The target, a bacterial YcfA family protein: MFLAKYVTLSVTEIPPVQRSGSMKVREVINRLETDGWYLARTKGSHRQFKHPDKTGTVTVSGKPNVDVPIGTLKNIWRQAQLEEE

The starting binder, an antibody Fv: VH: DVQLQESGPSLVKPSQTLSLTCSVTGDLVSSAYWSWIRKFPGNRLEYMGYVRTDGSASYNPSLKSRISITRDTSKNQYYLDLNSVTTEDTATYYCANGAFNYWGQGTLVTVSA VL: DIVLTQSPATLSVTPGNSVSLSCRASQSVDEILHWYQQKSHESPRLLIKAASELNSGIPSRFSGSGSGTDFTLSINSVETEDFGMYFCQQLKSRPTTFGGGTKLEIK

A model of the two together, with the target as the first chain:
């Protein structure tokens, strides 16, 4: 019910209830950037992010307004070393 | 969304410590990376450093031993201390988030005898 | 430190015309270069990430290109609100560094 709320760390506005585990590509990118991940390369629709302190890369694909499938989202958080909230 | 606002003195004497505060709303200081940047007269920008989610910091080597970046998660603020200032430290000081897509308004600090 | 050299220092343009701003790096930064706009009495505004990715909310008349050492910010059909300073920033090598800026002004 409130899954969309806690995957978005903004507290200024709570969006309408969304389906469980759904986030748009642009929202995923914002969460990564908040943690300090920065865009290092774009090839086609594939965005590769790097971090000043964390090893490895995180890849986020798709147009900004497209929903990210739950399995893909879980992989992104794991690659980014972020806890699901 | 995220808003940042710098505060502190506008005039500091040489050899003193320049101390600034960044107040953050719309995000938690404890859960993100936060930076300080300054702009000198003549429009030269210099990255100063950042504080991490665990409270540790990383600094530009050019400011090594003079700079400290700390935070207070209960006040949702982070801080810049720059020791032993000279007139060459006169600049507009900005706070920004780790991805540099949110910046404070900037505060001019003049170092003058 | 990686030095970023922006040219020209000042660029005068009549609104409606198109312009290109140059940023050159002293060594390769791959594609890890951002572009900013700063108008008088405002904070910097992130325009382009990673050489070519338009930041959210930025008008499509802005675009970026380049890799390695040579980068270009292009503004198609300049509007009156576009005048101000433009900076590039590399994030490949620590410390991250900025270019000296290009002032875009009305002709």
């Amino acid at each position: 019910m409130f899954l969309a709320k806690y995957v978005t760390l903004s507290v200024t506005e709570i969006p309408p209830v969304q389906r469980s585990g759904s986030m748009k590509v642009r929202e995923v990118i914002n969460r990564l950037e908040t943690d300090g991940w920065y865009l290092a390369r774009t090839k086609g629709s594939h965005r590769q992010f790097k971090h000043p302190d964390k090893t490895g890369t995180v890849t986020v694909s798709g147009k900004p307004n497209v929903d990210v499938p739950i399995g893909t989202l879980k992989n992104i958080w794991r690659q980014a070393q972020l806890e699901e909230e | 969304d995220v808003q940042l606002q710098e505060s502190g003195p506008s005039l500091v004497k040489p050899s003193q410590t320049l101390s600034l505060t960044c107040s953050v709303t719309g995000d938690l200081v404890s859960s993100a990376y936060w930076s300080w940047i300054r702009k000198f007269p003549g429009n030269r920008l210099e990255y100063m450093g950042y504080v991490r989610t665990d409270g540790s910091a990383s600094y530009n080597p050019s400011l090594k031993s003079r700079i400290s970046i700390t935070r207070d998660t209960s006040k949702n603020q982070y801080y810049l201390d720059l020791n032993s200032v000279t007139t060459e430290d006169t600049a507009t000081y900005y706070c920004a988030n780790g991805a540099f897509n949110y910046w404070g308004q900037g505060t001019l600090v003049t170092v003058s005898a | 430190d990686i030095v970023l050299t922006q040219s020209p220092a000042t660029l005068s343009v009549t609104p409606g015309n198109s312009v290109s701003l140059s940023c050159r790096a002293s060594q390769s930064v791959d594609e890890i270069l951002h572009w900013y706009q700063q108008k008088s009495h405002e904070s910097p505004r992130l325009l382009i990430k990673a050489a070519s990715e338009l930041n959210s909310g930025i008008p499509s008349r802005f675009s970026g290109s380049g890799s390695g050492t040579d980068f270009t910010l292009s503004i198609n059909s300049v509007e009156t609100e576009d005048f101000g300073m433009y900076f590039c920033q590399q994030l490949k090598s620590r410390p991250t560094t900025f270019g000296g800026g290009t002032k875009l002004e009305i002709k």

The site spans the end of a target helix (N30 to D35), the following strand (Y38 to T42) and a loop (H51 to D53). At the start, the heavy chain meets the helix end and the loop, while the light chain mostly covers the strand and forms salt bridges with target E33, R41, R47 and D53. Residues are numbered sequentially along each chain, without an antibody numbering scheme. All structures and changes in binding described here are computed, and none is measured.

## Variant 1

Gain, loss or no change from heavy-chain S31K with light-chain E53N?

A large predicted gain. Light-chain N53 still rests on target L39, but trades the glutamate's salt bridge with R47 for a hydrogen bond to T42, which may suit a shorter, neutral side chain. Heavy-chain K31, like the serine, only grazes the helix. Elsewhere, heavy-chain N101 gains a hydrogen bond to target E33, and light-chain A50 settles against A40. Neither substitution can be credited alone, and both carry forward in the new incumbent.

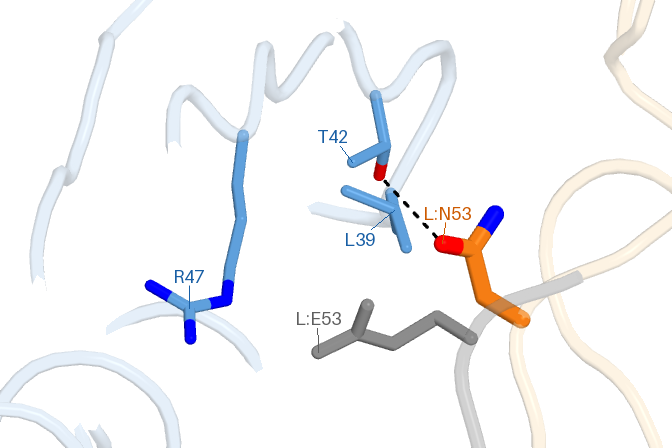
Light-chain E53N near target L39, T42 and R47, with the old side chain gray, the new one orange and target residues blue. Here and below, any dashes link polar atoms that lie close in one sampled model; the text follows the consensus of the predictions, so the two can differ.

## Variant 2

If the variant with heavy-chain A99P and light-chain N53D were made, would it be predicted to lose grip on the target?

Yes, its predicted grip loosens greatly, and the model cannot place it reliably. In the incumbent, heavy-chain A99 forms a backbone-to-backbone hydrogen bond with target E33. Proline has no backbone NH and restricts the loop's shape, so it could disrupt that pairing. Aspartate, meanwhile, lacks the amide donor that light-chain N53 can offer target T42.

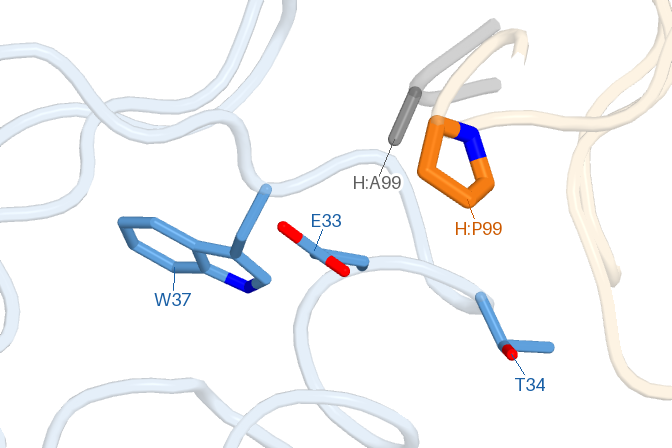
Heavy-chain A99P beside target E33, T34 and W37.

## Variant 3

Is heavy-chain R52L/N101H/Y102L an upgrade?

No, a steep predicted downgrade. Leucine at position 52 touches target D53 but cannot form the arginine's salt bridge, and heavy-chain Y33 also loses its hydrogen bond there. Histidine at 101 lies against target E33 without the asparagine's hydrogen bond, and leucine at 102 gives up a faint contact with N30. Leaving two acidic groups with fewer polar partners probably explains much of the loss.

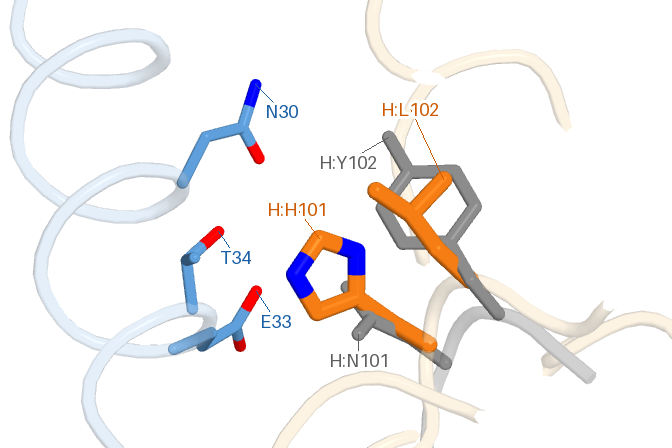
Heavy-chain N101H/Y102L near target N30, E33 and T34.

## Variant 4

Is heavy-chain K31L/R52K/A99F better, worse or the same as the incumbent in predicted binding to the target?

Much worse, by prediction. Lysine at 52 keeps the salt bridge with target D53, while leucine at 31 leaves the helix for target K5. Phenylalanine at 99 lies against target G36 and P52 and loses the alanine's backbone bond to E33. The ring may be too large for the original spot, though this variant does not isolate its effect.

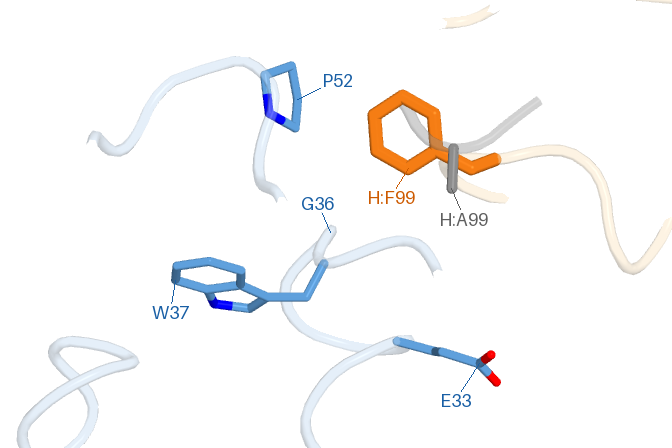
Heavy-chain A99F among target E33, G36, W37 and P52.

## Variant 5

Does heavy-chain K31E/Y33N/Y50K impair modelled binding?

Yes, predicted binding is severely impaired, and no dependable arrangement of the complex emerges. In the incumbent, both tyrosines hydrogen-bond to target D53, with Y33 also covering D35 and H51, and Y50 covering P52. Replacing both rings plausibly removes too much of that support. Glutamate at 31 also brings negative charge near target D35.

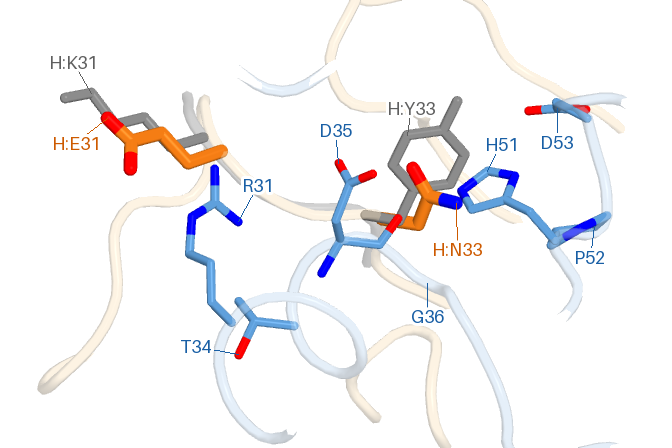
Heavy-chain K31E/Y33N, laid onto the earlier design's pose, near target R31, T34, D35, H51 and D53.

## Variant 6

Would the light-chain A50L variant be predicted to bind less well than the incumbent?

Yes, far weaker binding is predicted, and its position on the target becomes uncertain. The alanine in CDR-L2 sits directly against target L39 and A40. Leucine is also hydrophobic and is the only substitution, so the likely problem is size: the strand seems to leave little room beyond a methyl group.

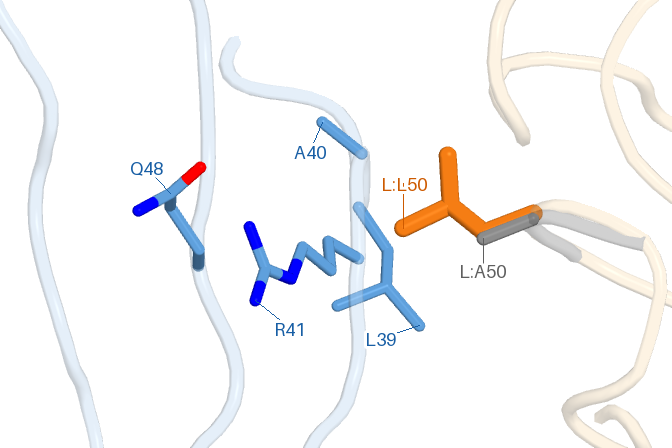
Light-chain A50L, laid onto the earlier design's pose, beside target L39, A40, R41 and Q48.

## Variant 7

Gain, loss or no change from heavy-chain A32S with light-chain N53K?

A large predicted loss, with no trustworthy placement on the target. Serine adds a hydroxyl where the alanine rests on target T34. Lysine replaces the compact amide bonded to target T42 with a long, positive side chain in the neighborhood of R47. Either change could spoil the fit.

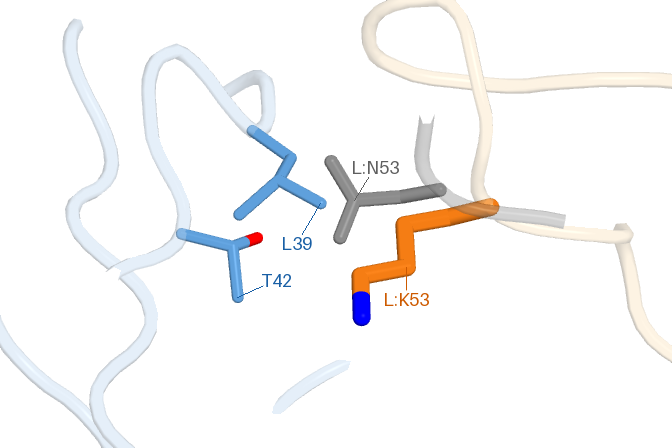
Light-chain N53K beside target L39 and T42.

## Variant 8

Would the heavy-chain A32G variant be expected to lose grip on the target?

No, its predicted grip tightens greatly. The alanine rests on target T34, whereas glycine only brushes T34 and D35. Its neighbors do more, however: heavy-chain D27 now touches and hydrogen-bonds to target T34, and heavy-chain Y33 reaches P52. Removing the methyl group probably gives CDR-H1 the room or backbone freedom to settle around the helix end. A32G joins the incumbent.

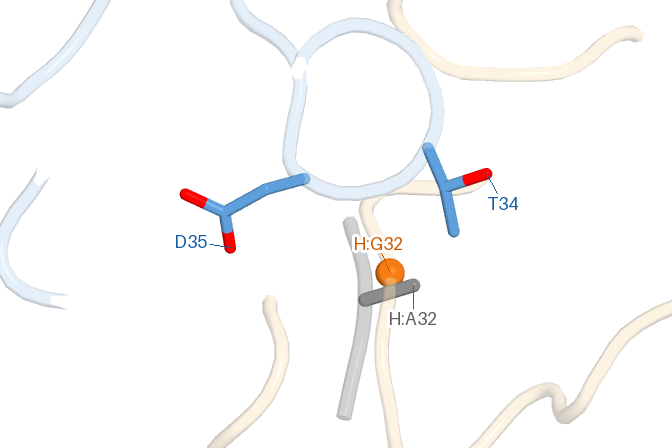
Heavy-chain A32G beside target T34 and D35.

## Variant 9

Is heavy-chain K31N with light-chain N53E/L91W an upgrade?

No, a predicted downgrade. Heavy-chain position 31 keeps a backbone hydrogen bond with target R31. Light-chain E53 recovers the R47 salt bridge but gives up T42, while W91 keeps the leucine's backbone bond and contact with Y38 and also reaches P52.

Heavy-chain W34 and N97 pick up target T34, and A99 regains its backbone bond to E33, but the D27 and Y33 contacts gained with A32G disappear. Such mixed changes identify no single cause, although this is a second comparison in which the design with light-chain N53 beats the one with E53.

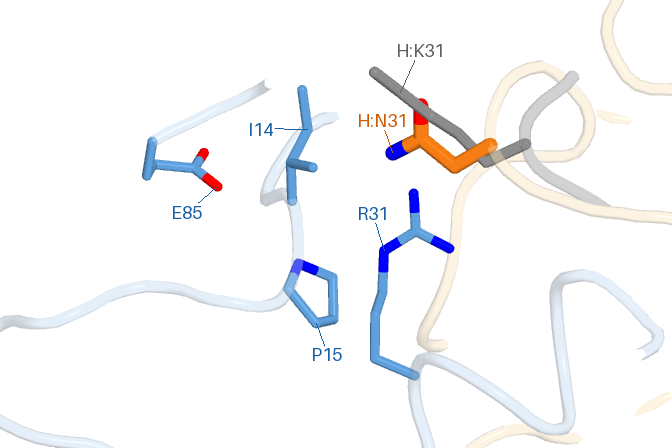
Heavy-chain K31N near target I14, P15, R31 and E85.

## Variant 10

How does heavy-chain K31N with light-chain H34M/A50D compare with the incumbent: better, worse or the same?

It is predicted to be much worse, and its docking is unresolved. In the incumbent, heavy-chain K31 has a backbone bond with target R31, and light-chain H34 just grazes L39. Suspicion falls mainly on A50D, which puts a larger, charged group where a methyl meets the nonpolar L39 and A40, but the other substitutions may contribute.

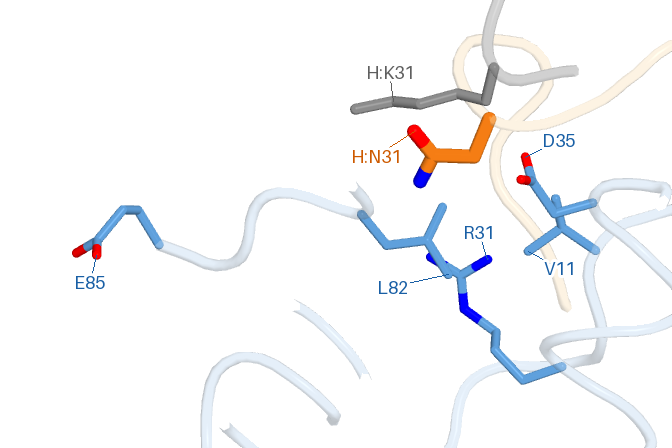
Heavy-chain K31N near target V11, R31, D35, L82 and E85.

## Variant 11

Does heavy-chain N101H with light-chain L91V impair predicted binding?

Yes, modelled binding suffers badly. Histidine only skims target E33, losing the asparagine's hydrogen bond. Valine still touches target Y38 but lacks the backbone bond seen with leucine, and heavy-chain D27 no longer packs against T34. Losing a hydrogen bond on both the helix and the strand is a plausible explanation.

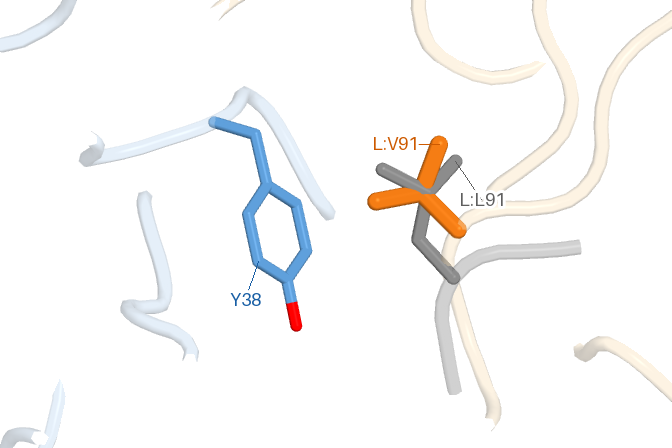
Light-chain L91V beside target Y38.

## Variant 12

Is the heavy-chain Y50H/T53S variant expected to bind less well than the incumbent?

Yes, much weaker binding is predicted. The tyrosine lies on target P52 and hydrogen-bonds to D53, while the shorter histidine hardly reaches D53. Heavy-chain Y33 loses its hold on P52 too. Serine and threonine at 53 both merely graze target D35, so the contacts point toward the missing tyrosine as the likelier cause.

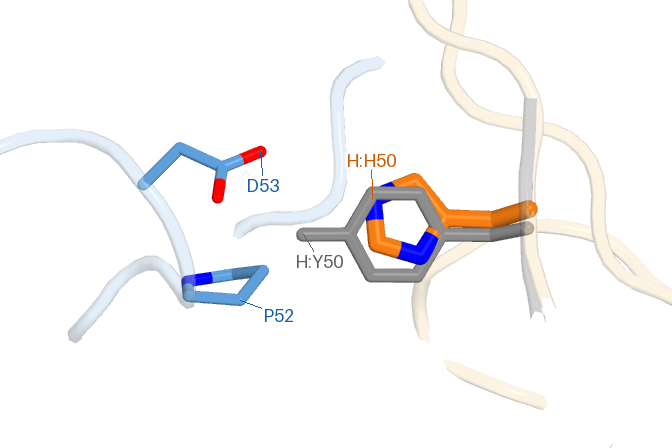
Heavy-chain Y50H beside target P52 and D53.

## Variant 13

Gain, loss or no change from heavy-chain D27Q/N101Y?

A predicted loss. Glutamine preserves the aspartate's contact and hydrogen bond with target T34. Tyrosine at 101 lies against target E33 but, like histidine before it, fails to replace the asparagine's hydrogen bond. A small amide seems better placed for this glutamate than a ring, although a cost from D27Q cannot be excluded.

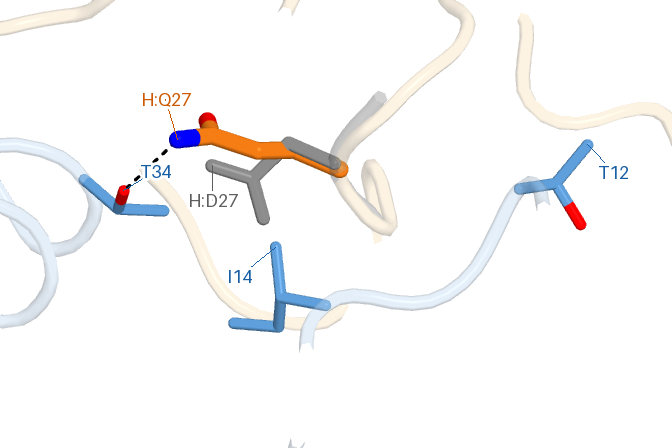
Heavy-chain D27Q near target T12, I14 and T34, with the old binder laid onto the new pose.

## Variant 14

If heavy-chain D27E/Y33E were combined with light-chain A50V, would the modelled binder lose grip?

Yes, the predicted grip is far looser, with no convincing model of the complex. Glutamate at 33 replaces a ring that spans target D35 and D53, and could be repelled by both. D27E lengthens the side chain bonded to target T34, and valine adds branching at the close contact with L39 and A40. The blame may be shared.

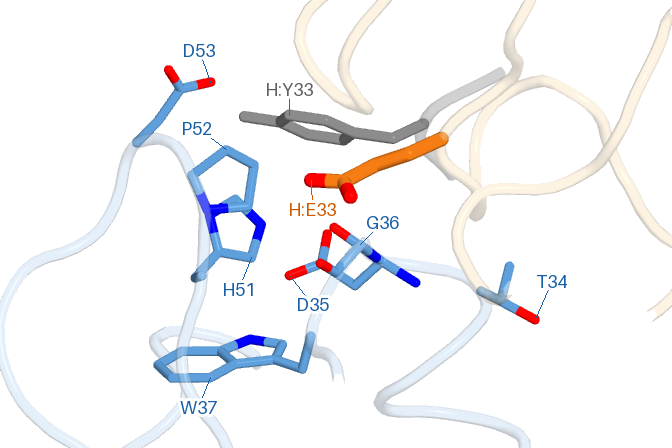
Heavy-chain Y33E, laid onto the earlier design's pose, near target T34, D35, H51, P52 and D53.

## Variant 15

Is heavy-chain Y33L/N97H with light-chain L91W an upgrade?

Yes, a predicted upgrade. Leucine at 33 keeps only target G36 and P52 from the tyrosine's broad footprint, giving up the hydrogen bonds to T34 and D53. Heavy-chain D27 releases T34, and K31 loses its bond to R31. In exchange, heavy-chain H97 rests on target T34, where the asparagine only grazed E33. Heavy-chain A99 regains its backbone bond to E33 and touches Y38, and N101 packs against E33. Light-chain W91 retains the leucine's contacts with Y38.

The hold on the helix appears to shift from CDR-H1 to CDR-H3. No one substitution can claim the gain, and L91W also appears in a losing variant. All three carry forward.

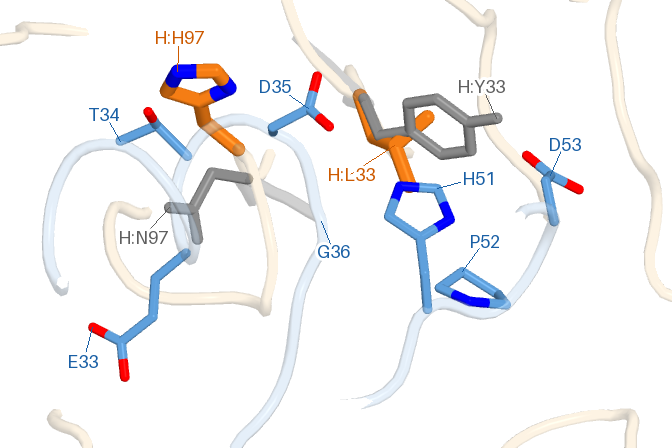
Heavy-chain Y33L/N97H near target E33, T34, G36, P52 and D53.

## Variant 16

Is light-chain E31K better, worse or the same as the incumbent?

Much worse, according to the prediction. The glutamate lies against target R41, while the lysine leaves it and only brushes A40. Repulsion between two positive side chains is the likely reason. A new hydrogen bond from heavy-chain H97 to the target T34 backbone does not compensate.

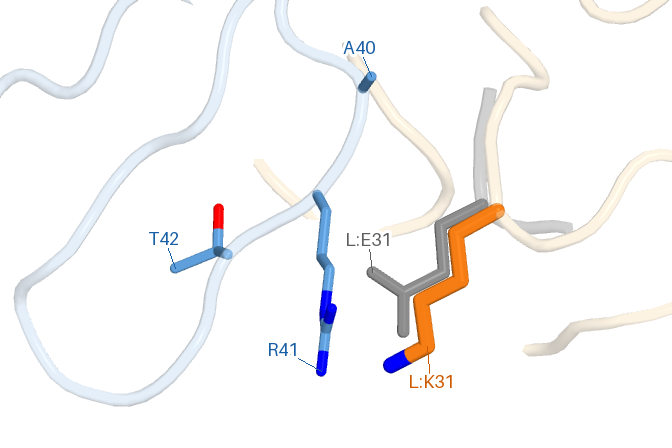
Light-chain E31K near target A40, R41 and T42.

## Variant 17

Does heavy-chain R52D with light-chain E31Q impair predicted binding?

Yes, computed binding falls sharply, and the binder has no well-defined position. Aspartate replaces the arginine that pairs with target D53, setting acid against acid, and glutamine removes the negative charge beside target R41. Disturbing both charge matches probably accounts for the result.

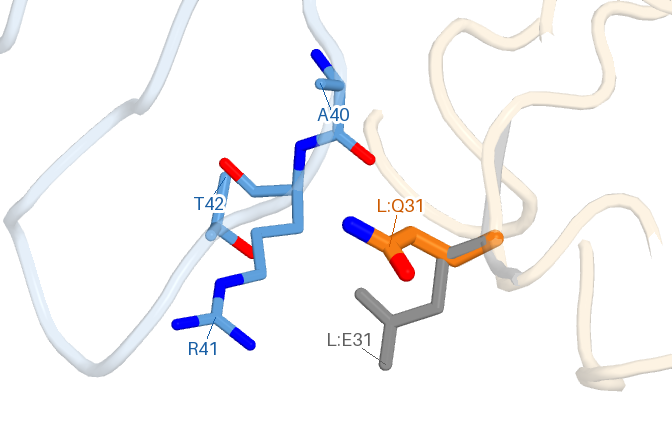
Light-chain E31Q, laid onto the earlier design's pose, near target A40, R41 and T42.

## The final design

Variant 15 is the best overall, with heavy-chain S31K/A32G/Y33L/N97H and light-chain E53N/L91W. It is predicted to bind far better than the starting Fv, and its interface is modelled with confidence.

Its sequence: VH: DVQLQESGPSLVKPSQTLSLTCSVTGDLVSKGLWSWIRKFPGNRLEYMGYVRTDGSASYNPSLKSRISITRDTSKNQYYLDLNSVTTEDTATYYCAHGAFNYWGQGTLVTVSA VL: DIVLTQSPATLSVTPGNSVSLSCRASQSVDEILHWYQQKSHESPRLLIKAASNLNSGIPSRFSGSGSGTDFTLSINSVETEDFGMYFCQQWKSRPTTFGGGTKLEIK

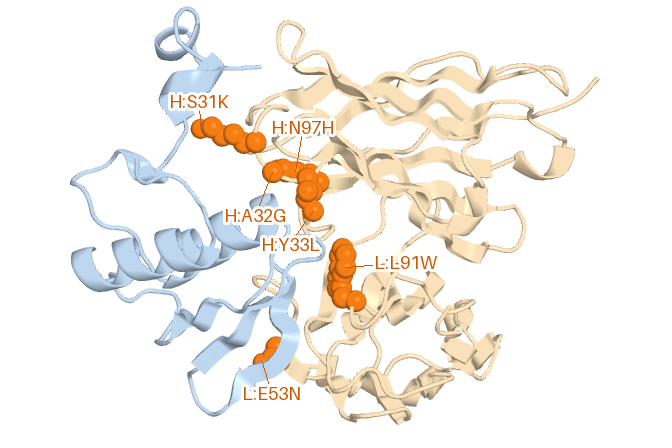
The whole final complex, with the target pale blue, the binder pale orange and side chains that differ from the start as orange spheres.

What does this target want from a binder?

At the helix, the predictions favor polar partners for target E33: light-chain K49, the amide of heavy-chain N101 and the backbone of a small heavy-chain A99. Heavy-chain H97 and Y102 cover T34, with Y102 also bonding to N30, and glycine is preferred to alanine at heavy-chain 32.

At the loop, they favor positive charge and hydrogen-bond donors around target D53, supplied by heavy-chain R52 and Y50 and light-chain R94. A hydrophobic side chain at heavy-chain 33 covers G36 and P52.

Along the strand, they favor close nonpolar contact from light-chain I32 and A50, with leucine or tryptophan at 91 against target Y38. Light-chain 53 is best served by a neutral amide for T42, and light-chain 31 by an acid beside R41.

The clearest things to avoid, each tested alone, are extra bulk at light-chain 50 and positive charge at light-chain 31. The predictions also disfavor acids facing target D53, rings at heavy-chain 99 or 101, and the loss of heavy-chain Y50, though that evidence comes from combined substitutions.